# Side-chain requirements of an antibody Fv modelled against ribosomal protein uL29

The target is the bacterial large ribosomal subunit protein uL29: MTIEEVRKLSDKDLAQKVYELKGDLLSLRFQAKAGQLDNGAKITACRKDIARCLTVENERKAAAKEAAAK

The starting antibody Fv is: VH: QVQLVQSGAEVKKPGSSVKVSCKASGGSFSESTISWVRQAPGQGLEYLGWIRVYSGRTKYNEKFKGRVTITADKSTSTAYMELSSLRSEDTAVYYCARGDLGLSLSQPFQYWGQGTMVTVSS VL: DVVMTQSPLSLPVTLGQPASISCRSSQSLDPDEPFTNLYWFQQRPGQSPRRLIYKFSNRDSGVPDRFSGSGSGTDFTLKISRVEAEDVGVYYCMQSKLGSYTFGQGTKLEIK

Predicted complex (target, then binder):
């Protein structure tokens, strides 16, 4: 996912995407511990997608806080 | 262009197991969620569970937890649902359904398979 | 568990007239809550179900604009502004909450 695609998500969809990706990450890490995952690329890609989503959430929180202070 | 093609009808005895396949074509299978739903003759729809193909993560309807196992094979673009300890009440049409991971997050049941009749009789 | 209750269970309608199908949830479905959505499906005789409405009121691609979804809280409605012969079938509402799904019992729409 690109940051531009993430920015199109509503607050509700963004929160759900983070939840789903965190669940995926746990499952991928479990597979890696069991020796069933050939490549760490899926784990890395999943972590980067989570980070992009959290970046947008933090931007929105900051914008909301600034608007409320006015 | 997304199509879901399911395996053929099955007749099973009580106490046995059935495994229904769901082959996906079109779209990105590895980024999808495959859900399973059943419909007893003359009755409504009942959710069984889903799998997120990318990670293999599953969630099951608690009513069926312990009897339902959902898996996916990325190399063949095929999802499977196995129901064990079959009873006559499990006689139903079994559907697979797919949502995509695009911007339609949590938008399940966008595409449906044709259904697989499973008959459990002694 | 969230229970979805539809009414009526059988709906005979004259061609060209409006139809309205009600769906009630046992818990409030807040559209602003993550993981909370409402859907409507159509199942024509002998066919697989087809999604009509997602996220409470959005029509899927290829769904005629005579179909509309509305409602909030625990009460939701699918409306067909002018019923056509091809609309015969069973209609289901479905809720999603935290990745779990529950269907209503279905409403059979028939032409008088």
């Amino acid at each position: 996912m690109t940051i531009e695609e993430v920015r199109k998500l509503s607050d509700k969809d963004l929160a759900q995407k983070v939840y789903e990706l965190k669940g995926d990450l746990l499952s991928l890490r479990f597979q890696a511990k069991a020796g069933q995952l050939d490549n760490g690329a899926k784990i890395t890609a999943c972590r980067k997608d989570i980070a992009r989503c959290l970046t947008v959430e933090n931007e929105r929180k900051a914008a909301a806080k600034e608007a409320a202070a006015k | 262009q997304v199509q879901l093609v399911q395996s053929g009808a099955e007749v099973k005895k009580p106490g046995s197991s059935v495994k229904v396949s769901c082959k996906a074509s079109g779209g990105s299978f590895s980024e999808s969620t495959i859900s399973w739903v059943r419909q007893a003759p003359g009755q409504g729809l009942e959710y069984l569970g889903w799998i997120r193909v990318y990670s293999g993560r599953t969630k099951y309807n608690e009513k069926f937890k312990g009897r339902v196992t959902i898996t996916a094979d990325k190399s063949t673009s095929t999802a499977y649902m196995e129901l064990s300890s079959l009873r006559s009440e499990d006689t139903a049409v079994y559907y697979c359904a797919r949502g995509d991971l695009g911007l339609s997050l949590s938008q399940p049941f966008q595409y449906w398979g044709q259904g697989t009749m499973v008959t459990v009789s002694s | 568990d969230v229970v979805m209750t539809q009414s009526p269970l059988s709906l005979p309608v004259t061609l060209g007239q409006p139809a309205s199908i009600s769906c009630r949830s046992s818990q409030s479905l807040d559209p602003d809550e993550p993981f909370t959505n409402l859907y409507w499906f159509q199942q024509r005789p002998g066919q697989s179900p087809r999604r009509l409405i997602y996220k409470f009121s959005n029509r899927d691609s290829g769904v005629p604009d005579r179909f509309s979804g509305s409602g909030s809280g625990t009460d939701f409605t699918l409306k067909i502004s002018r019923v056509e012969a091809e609309d015969v079938g069973v209609y289901y509402c479905m809720q999603s909450k935290l990745g779990s799904y529950t269907f209503g019992q279905g409403t059979k729409l028939e032409i008088k």

Numbering is sequential along each chain. Binder residues are marked VH or VL, and unmarked residues belong to the target. All structures are computed, and all effects on binding are predicted from them rather than measured.

The site is largely helical. In the starting design, CDR-H2 meets Glu20, Asp24, Leu28 and Lys42, while CDR-L1 lies along Lys12, Gln16 and Tyr19. CDR-H3 reaches Glu5, Lys8, Asp13 and Lys17.

## CDR-H2 and the other contact loops

Changing VH tyrosine 54 to glutamine together with VH serine 55 to lysine brings a large predicted loss in complex formation. Both original residues rest against Leu28. VH Tyr54 also hydrogen-bonds to the backbone of Lys42, and VH Ser55 to Asp24. The variant cannot be placed reliably on the target, and this design alone does not separate the two effects.

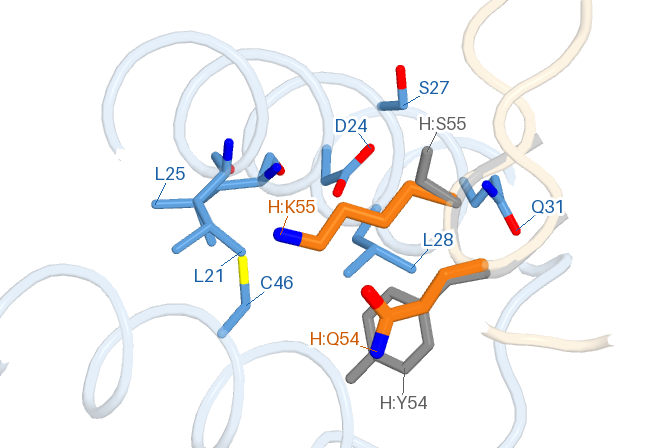
VH Gln54 and VH Lys55 overlaid on the earlier pose near Asp24 and Leu28, with old side chains gray, new ones orange and target residues blue. Throughout, dashed lines are the polar contacts of just the one model drawn; only those that persist from model to model count as bonds in the text.

The design bearing VH arginine 57 to serine and VL glutamate 33 to tyrosine is predicted to fall far short of the best design so far. Originally, VH Arg57 lies against Gly23 and VL Glu33 only grazes Lys12. No dependable complex emerges afterwards, and these modest contacts do not explain so large a loss.

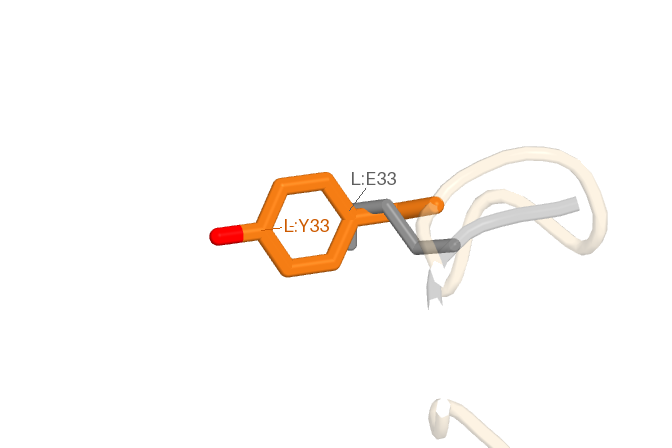
VL glutamate 33 to tyrosine, overlaid on the earlier pose, with no target residue near enough to draw.

Substituting VH serine 106 to leucine lowers predicted affinity. This CDR-H3 serine has no persistent target contact, and the variant's position is uncertain. A larger, hydrophobic side chain may crowd the loop or its polar surroundings.

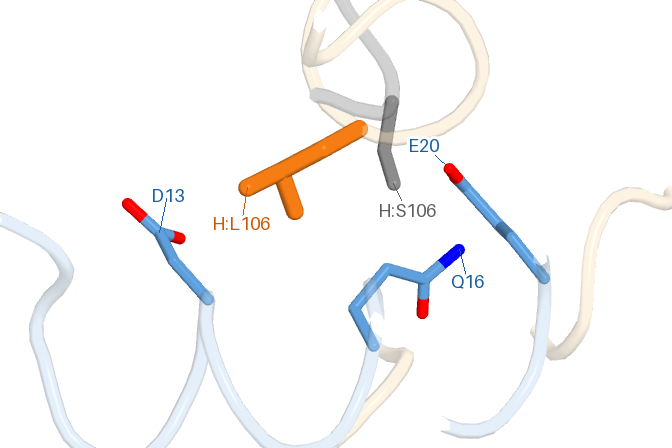
VH serine 106 to leucine, with Asp13, Gln16 and Glu20.

VH arginine 52 to tyrosine, placed in the best design so far, shifts modelled binding unfavorably. The arginine forms salt bridges with Glu20 and Asp24, although it also sits near the like charge of Lys17. The tyrosine variant finds no convincing fit, which suggests that pairing with the acids outweighs that repulsion.

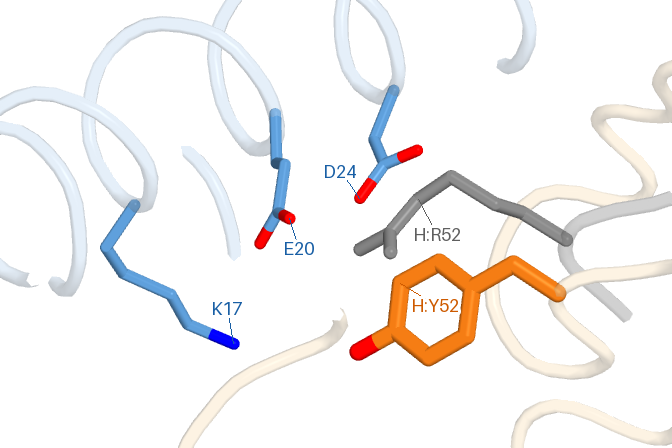
VH arginine 52 to tyrosine, with Lys17, Glu20 and Asp24.

## The helical face from Lys12 to Gln31

The VL phenylalanine 35 to asparagine variant is computed to bind about as well as the best design so far. Asparagine keeps the contacts with Gln16 and Tyr19 but loses a backbone hydrogen bond to Gln16, while VL Pro34 comes to rest on that glutamine. The aromatic ring appears dispensable, though the substitution is not retained.

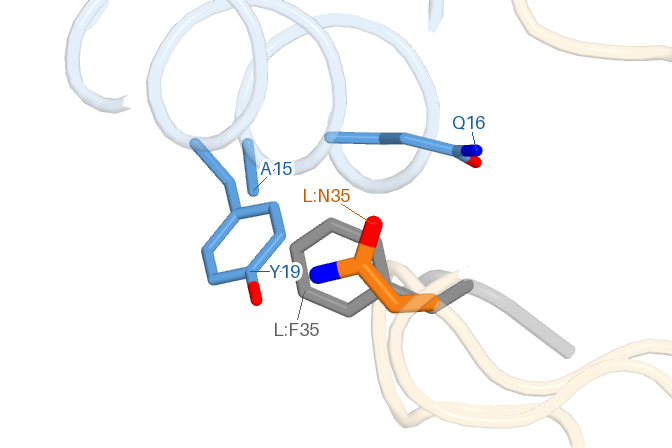
VL phenylalanine 35 to asparagine, with Ala15, Gln16 and Tyr19.

With VH arginine 57 to lysine and VL aspartate 32 to proline, predicted binding becomes far worse. The arginine contacts Gly23 and the aspartate just brushes Lys12, but the variant yields no trustworthy arrangement. Lysine preserves a charge, whereas proline removes one and restricts the backbone. Distortion of CDR-L1 is therefore plausible, although neither substitution is tested alone.

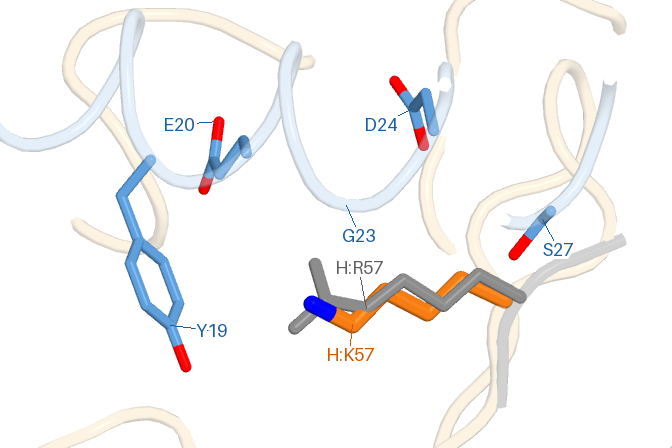
VH arginine 57 to lysine, overlaid on the earlier pose near Gly23, Asp24 and Ser27.

The predicted consequence of VH serine 55 to asparagine is a large loss of binding. Serine fits against Asp24 and Leu28, hydrogen-bonding to Asp24 through its hydroxyl and to Gln31 through its backbone. Asparagine can also donate hydrogen bonds, yet gives no well-defined complex, so space here is probably tight.

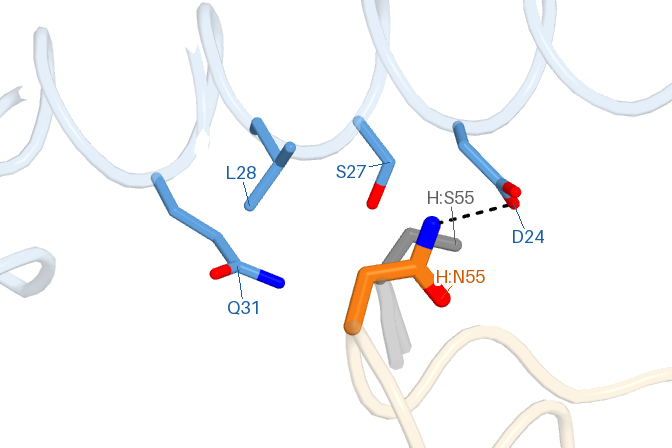
VH serine 55 to asparagine, with Asp24, Ser27, Leu28 and Gln31.

## The target's amino terminus and the Asp24 region

The design with VH leucine 103 to valine and VL phenylalanine 56 to asparagine is expected to perform like the best design so far. The leucine contacts Glu5 and Lys8, whereas valine meets Met1, Glu5 and Leu9. VL position 56 loses a marginal contact with Lys12. The pair seems tolerated but is not carried forward.

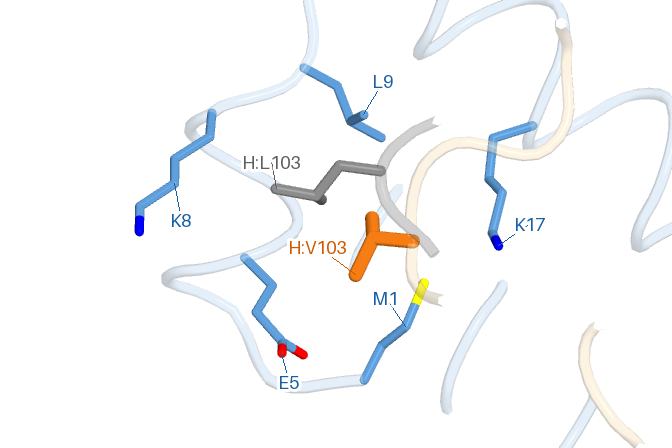
VH leucine 103 to valine, with Met1, Glu5, Lys8 and Leu9.

On its own, VH arginine 57 to serine keeps predicted affinity about the same and is not adopted. Contact with Gly23 gives way to faint contacts with Asp24 and Ser27, and VH Leu103 leaves Lys8. The earlier loss with this substitution therefore points to its partner, VL glutamate 33 to tyrosine, or to their combination.

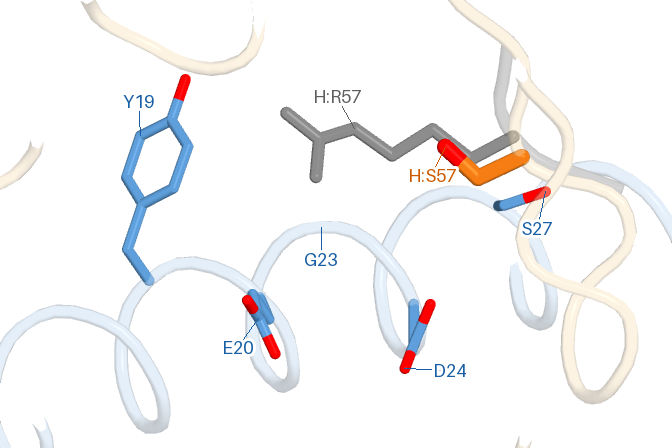
VH arginine 57 to serine, with Gly23, Asp24 and Ser27.

VH serine 55 to lysine, introduced alone, shifts computed binding sharply for the worse. The serine's hydrogen bond to Asp24 and its fit against Leu28 give way to an unresolved interface. Lysine could in principle pair with Asp24, so size is again the likelier problem. This substitution could by itself account for the loss in the first design.

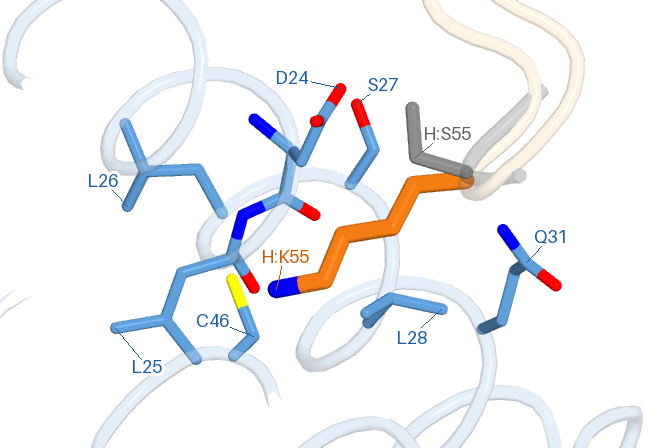
VH serine 55 to lysine, overlaid on the earlier pose near Asp24, Leu28 and Gln31.

## The surroundings of Lys12 and Lys42

The VL glutamate 33 to valine variant is predicted to be a far weaker binder than the best design so far. Glutamate makes only glancing contact with Lys12, yet the valine variant has no reliable placement. Tyrosine and valine both remove a negative charge, which may attract Lys12 or help shape the loop. The contacts alone do not settle this.

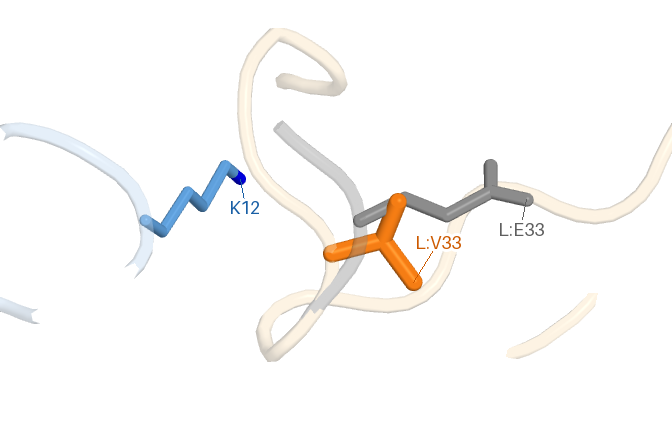
VL glutamate 33 to valine, overlaid on the earlier pose beside Lys12.

For VL asparagine 37 to tyrosine, modelled binding stays about where it was. Asparagine hydrogen-bonds to Lys12, whereas tyrosine lies against Lys12 and Gln16 and bonds to the latter. The backbone of VL Glu33 gains a hydrogen bond to Lys12, and VH Arg52 is no longer close to Lys17. These changes apparently balance, and the starting design stays in place.

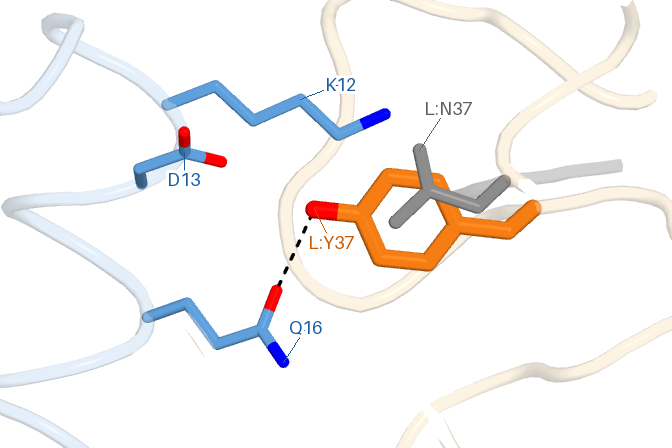
VL asparagine 37 to tyrosine, with Lys12, Asp13 and Gln16.

Changing VH tyrosine 54 to phenylalanine brings a predicted gain in complex formation and is carried forward. The ring still lies against Leu28 and Lys42. The hydroxyl's bond to the Lys42 backbone disappears, and the phenylalanine bonds to Lys42 through its own backbone. Elsewhere, VH Leu103 loses contact with Lys8. The ring seems to be the useful part, and the hydroxyl may cost more to desolvate than its bond returns.

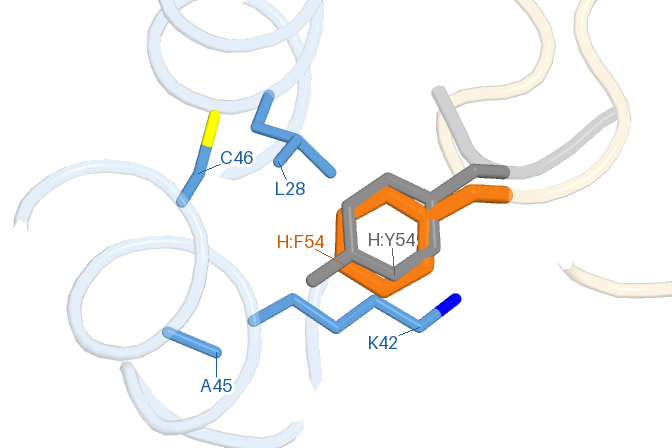
VH tyrosine 54 to phenylalanine, with Leu28, Lys42, Ala45 and Cys46.

The design adding VH glycine 56 to arginine and VL asparagine 37 to aspartate is predicted to outperform the best design so far, and both substitutions are kept. At VL position 37, the hydrogen bond to Lys12 becomes a salt bridge. VH Arg56 skims Ser27 and Gln31, where glycine had no lasting contact, and the VH Ser55 backbone gains a hydrogen bond to Ser27. Charge pairing is a reasonable explanation, but neither substitution can be credited separately.

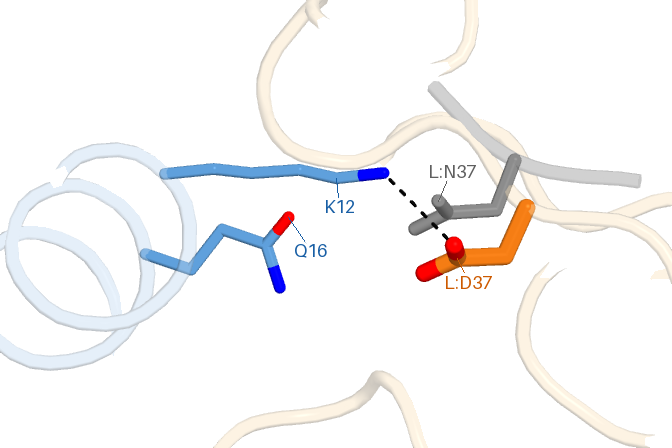
VL asparagine 37 to aspartate, with Lys12 and Gln16.

## CDR-H3 and CDR-L1 around Gln16

Substituting VH serine 104 to asparagine leaves expected affinity essentially unchanged, and the serine is retained. A slight contact with Asp13 disappears, while VH Ser106 gains a hydrogen bond to Glu20. VH position 104 seems to contribute little directly.

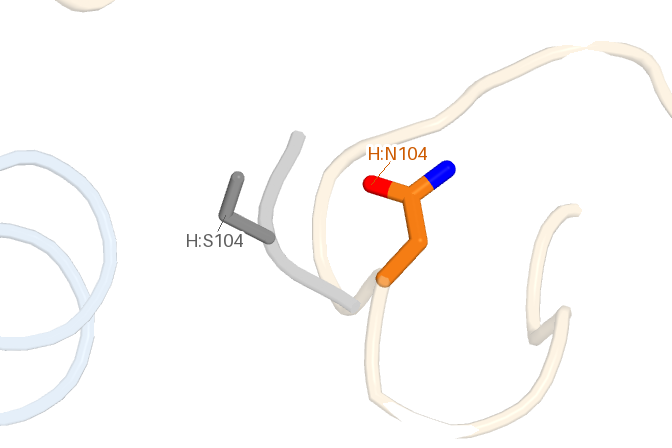
VH serine 104 to asparagine, with the old binder overlaid on the new pose and no target residue near enough to draw.

VL phenylalanine 35 to glycine shifts predicted binding favorably and is carried forward. The ring's contacts with Gln16 and Tyr19 are lost, but the backbone hydrogen bond to Gln16 survives. VL Pro34 now settles against Ala15 and Gln16, and VH Arg57 against Ser27. Glycine may let the loop approach the helix while preserving the bond that asparagine at this position gave up.

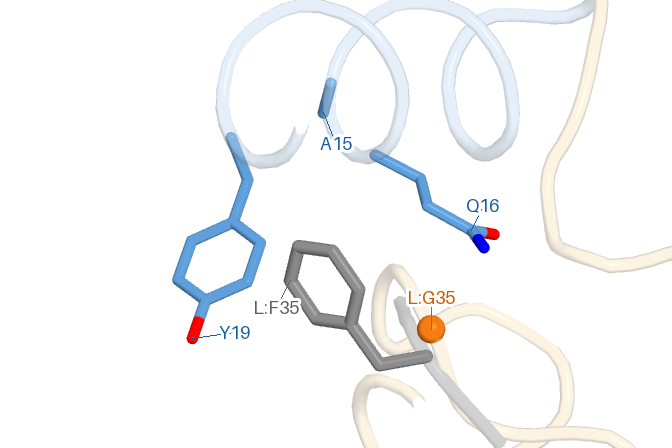
VL phenylalanine 35 to glycine, with Ala15, Gln16 and Tyr19.

The VL proline 31 to tyrosine variant is a weaker predicted binder than the best design so far. Both residues make a backbone hydrogen bond to Lys12, so the contacts do not explain the difference. Proline's rigidity may help hold CDR-L1 in shape.

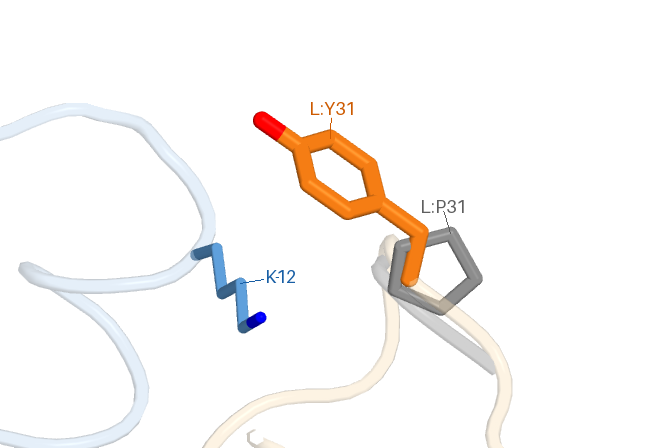
VL proline 31 to tyrosine, with Lys12.

## The interface as a whole

The best design overall combines VH Phe54, VH Arg56, VL Gly35 and VL Asp37. Its interface is modelled with confidence, and its predicted binding is far better than that of the starting design.

Its sequence is: VH: QVQLVQSGAEVKKPGSSVKVSCKASGGSFSESTISWVRQAPGQGLEYLGWIRVFSRRTKYNEKFKGRVTITADKSTSTAYMELSSLRSEDTAVYYCARGDLGLSLSQPFQYWGQGTMVTVSS VL: DVVMTQSPLSLPVTLGQPASISCRSSQSLDPDEPGTDLYWFQQRPGQSPRRLIYKFSNRDSGVPDRFSGSGSGTDFTLKISRVEAEDVGVYYCMQSKLGSYTFGQGTKLEIK

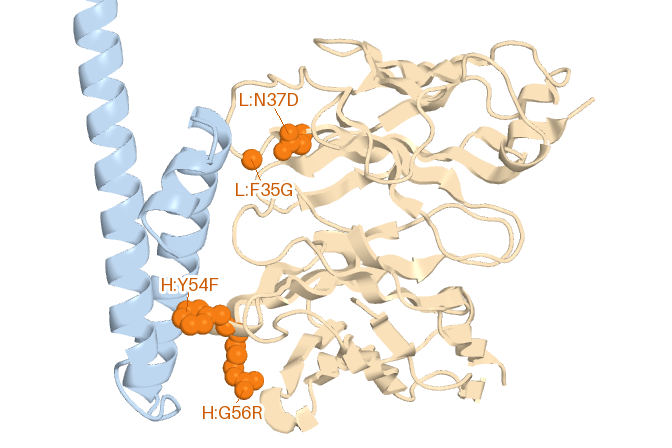
The final complex, with the target pale blue, the binder pale orange and side chains that differ from the start as orange spheres.

In CDR-H2, the predictions favor an arginine at VH 52 to pair with Asp24, a nonpolar aromatic ring at VH 54 against Leu28 and Lys42, and a small serine at VH 55 to hydrogen-bond with Asp24.

In CDR-L1, they favor a loop that presents its backbone to Lys12 and Gln16, with proline at VL 31, glutamate at VL 33 and glycine at VL 35. Complementary charges complete this region, as VL Lys55 pairs with Asp13 and VL Asp37 with Lys12, although the aspartate's benefit is seen only alongside VH Arg56.

VH positions 57, 103 and 104 and VL position 56 each tolerate at least one alternative. The predictions argue against enlarging VH Ser55, exchanging VH Arg52 for an uncharged ring, placing a bulky hydrophobic residue at VH 106, or disturbing VL positions 31 to 33, even where those side chains make little direct contact with the target.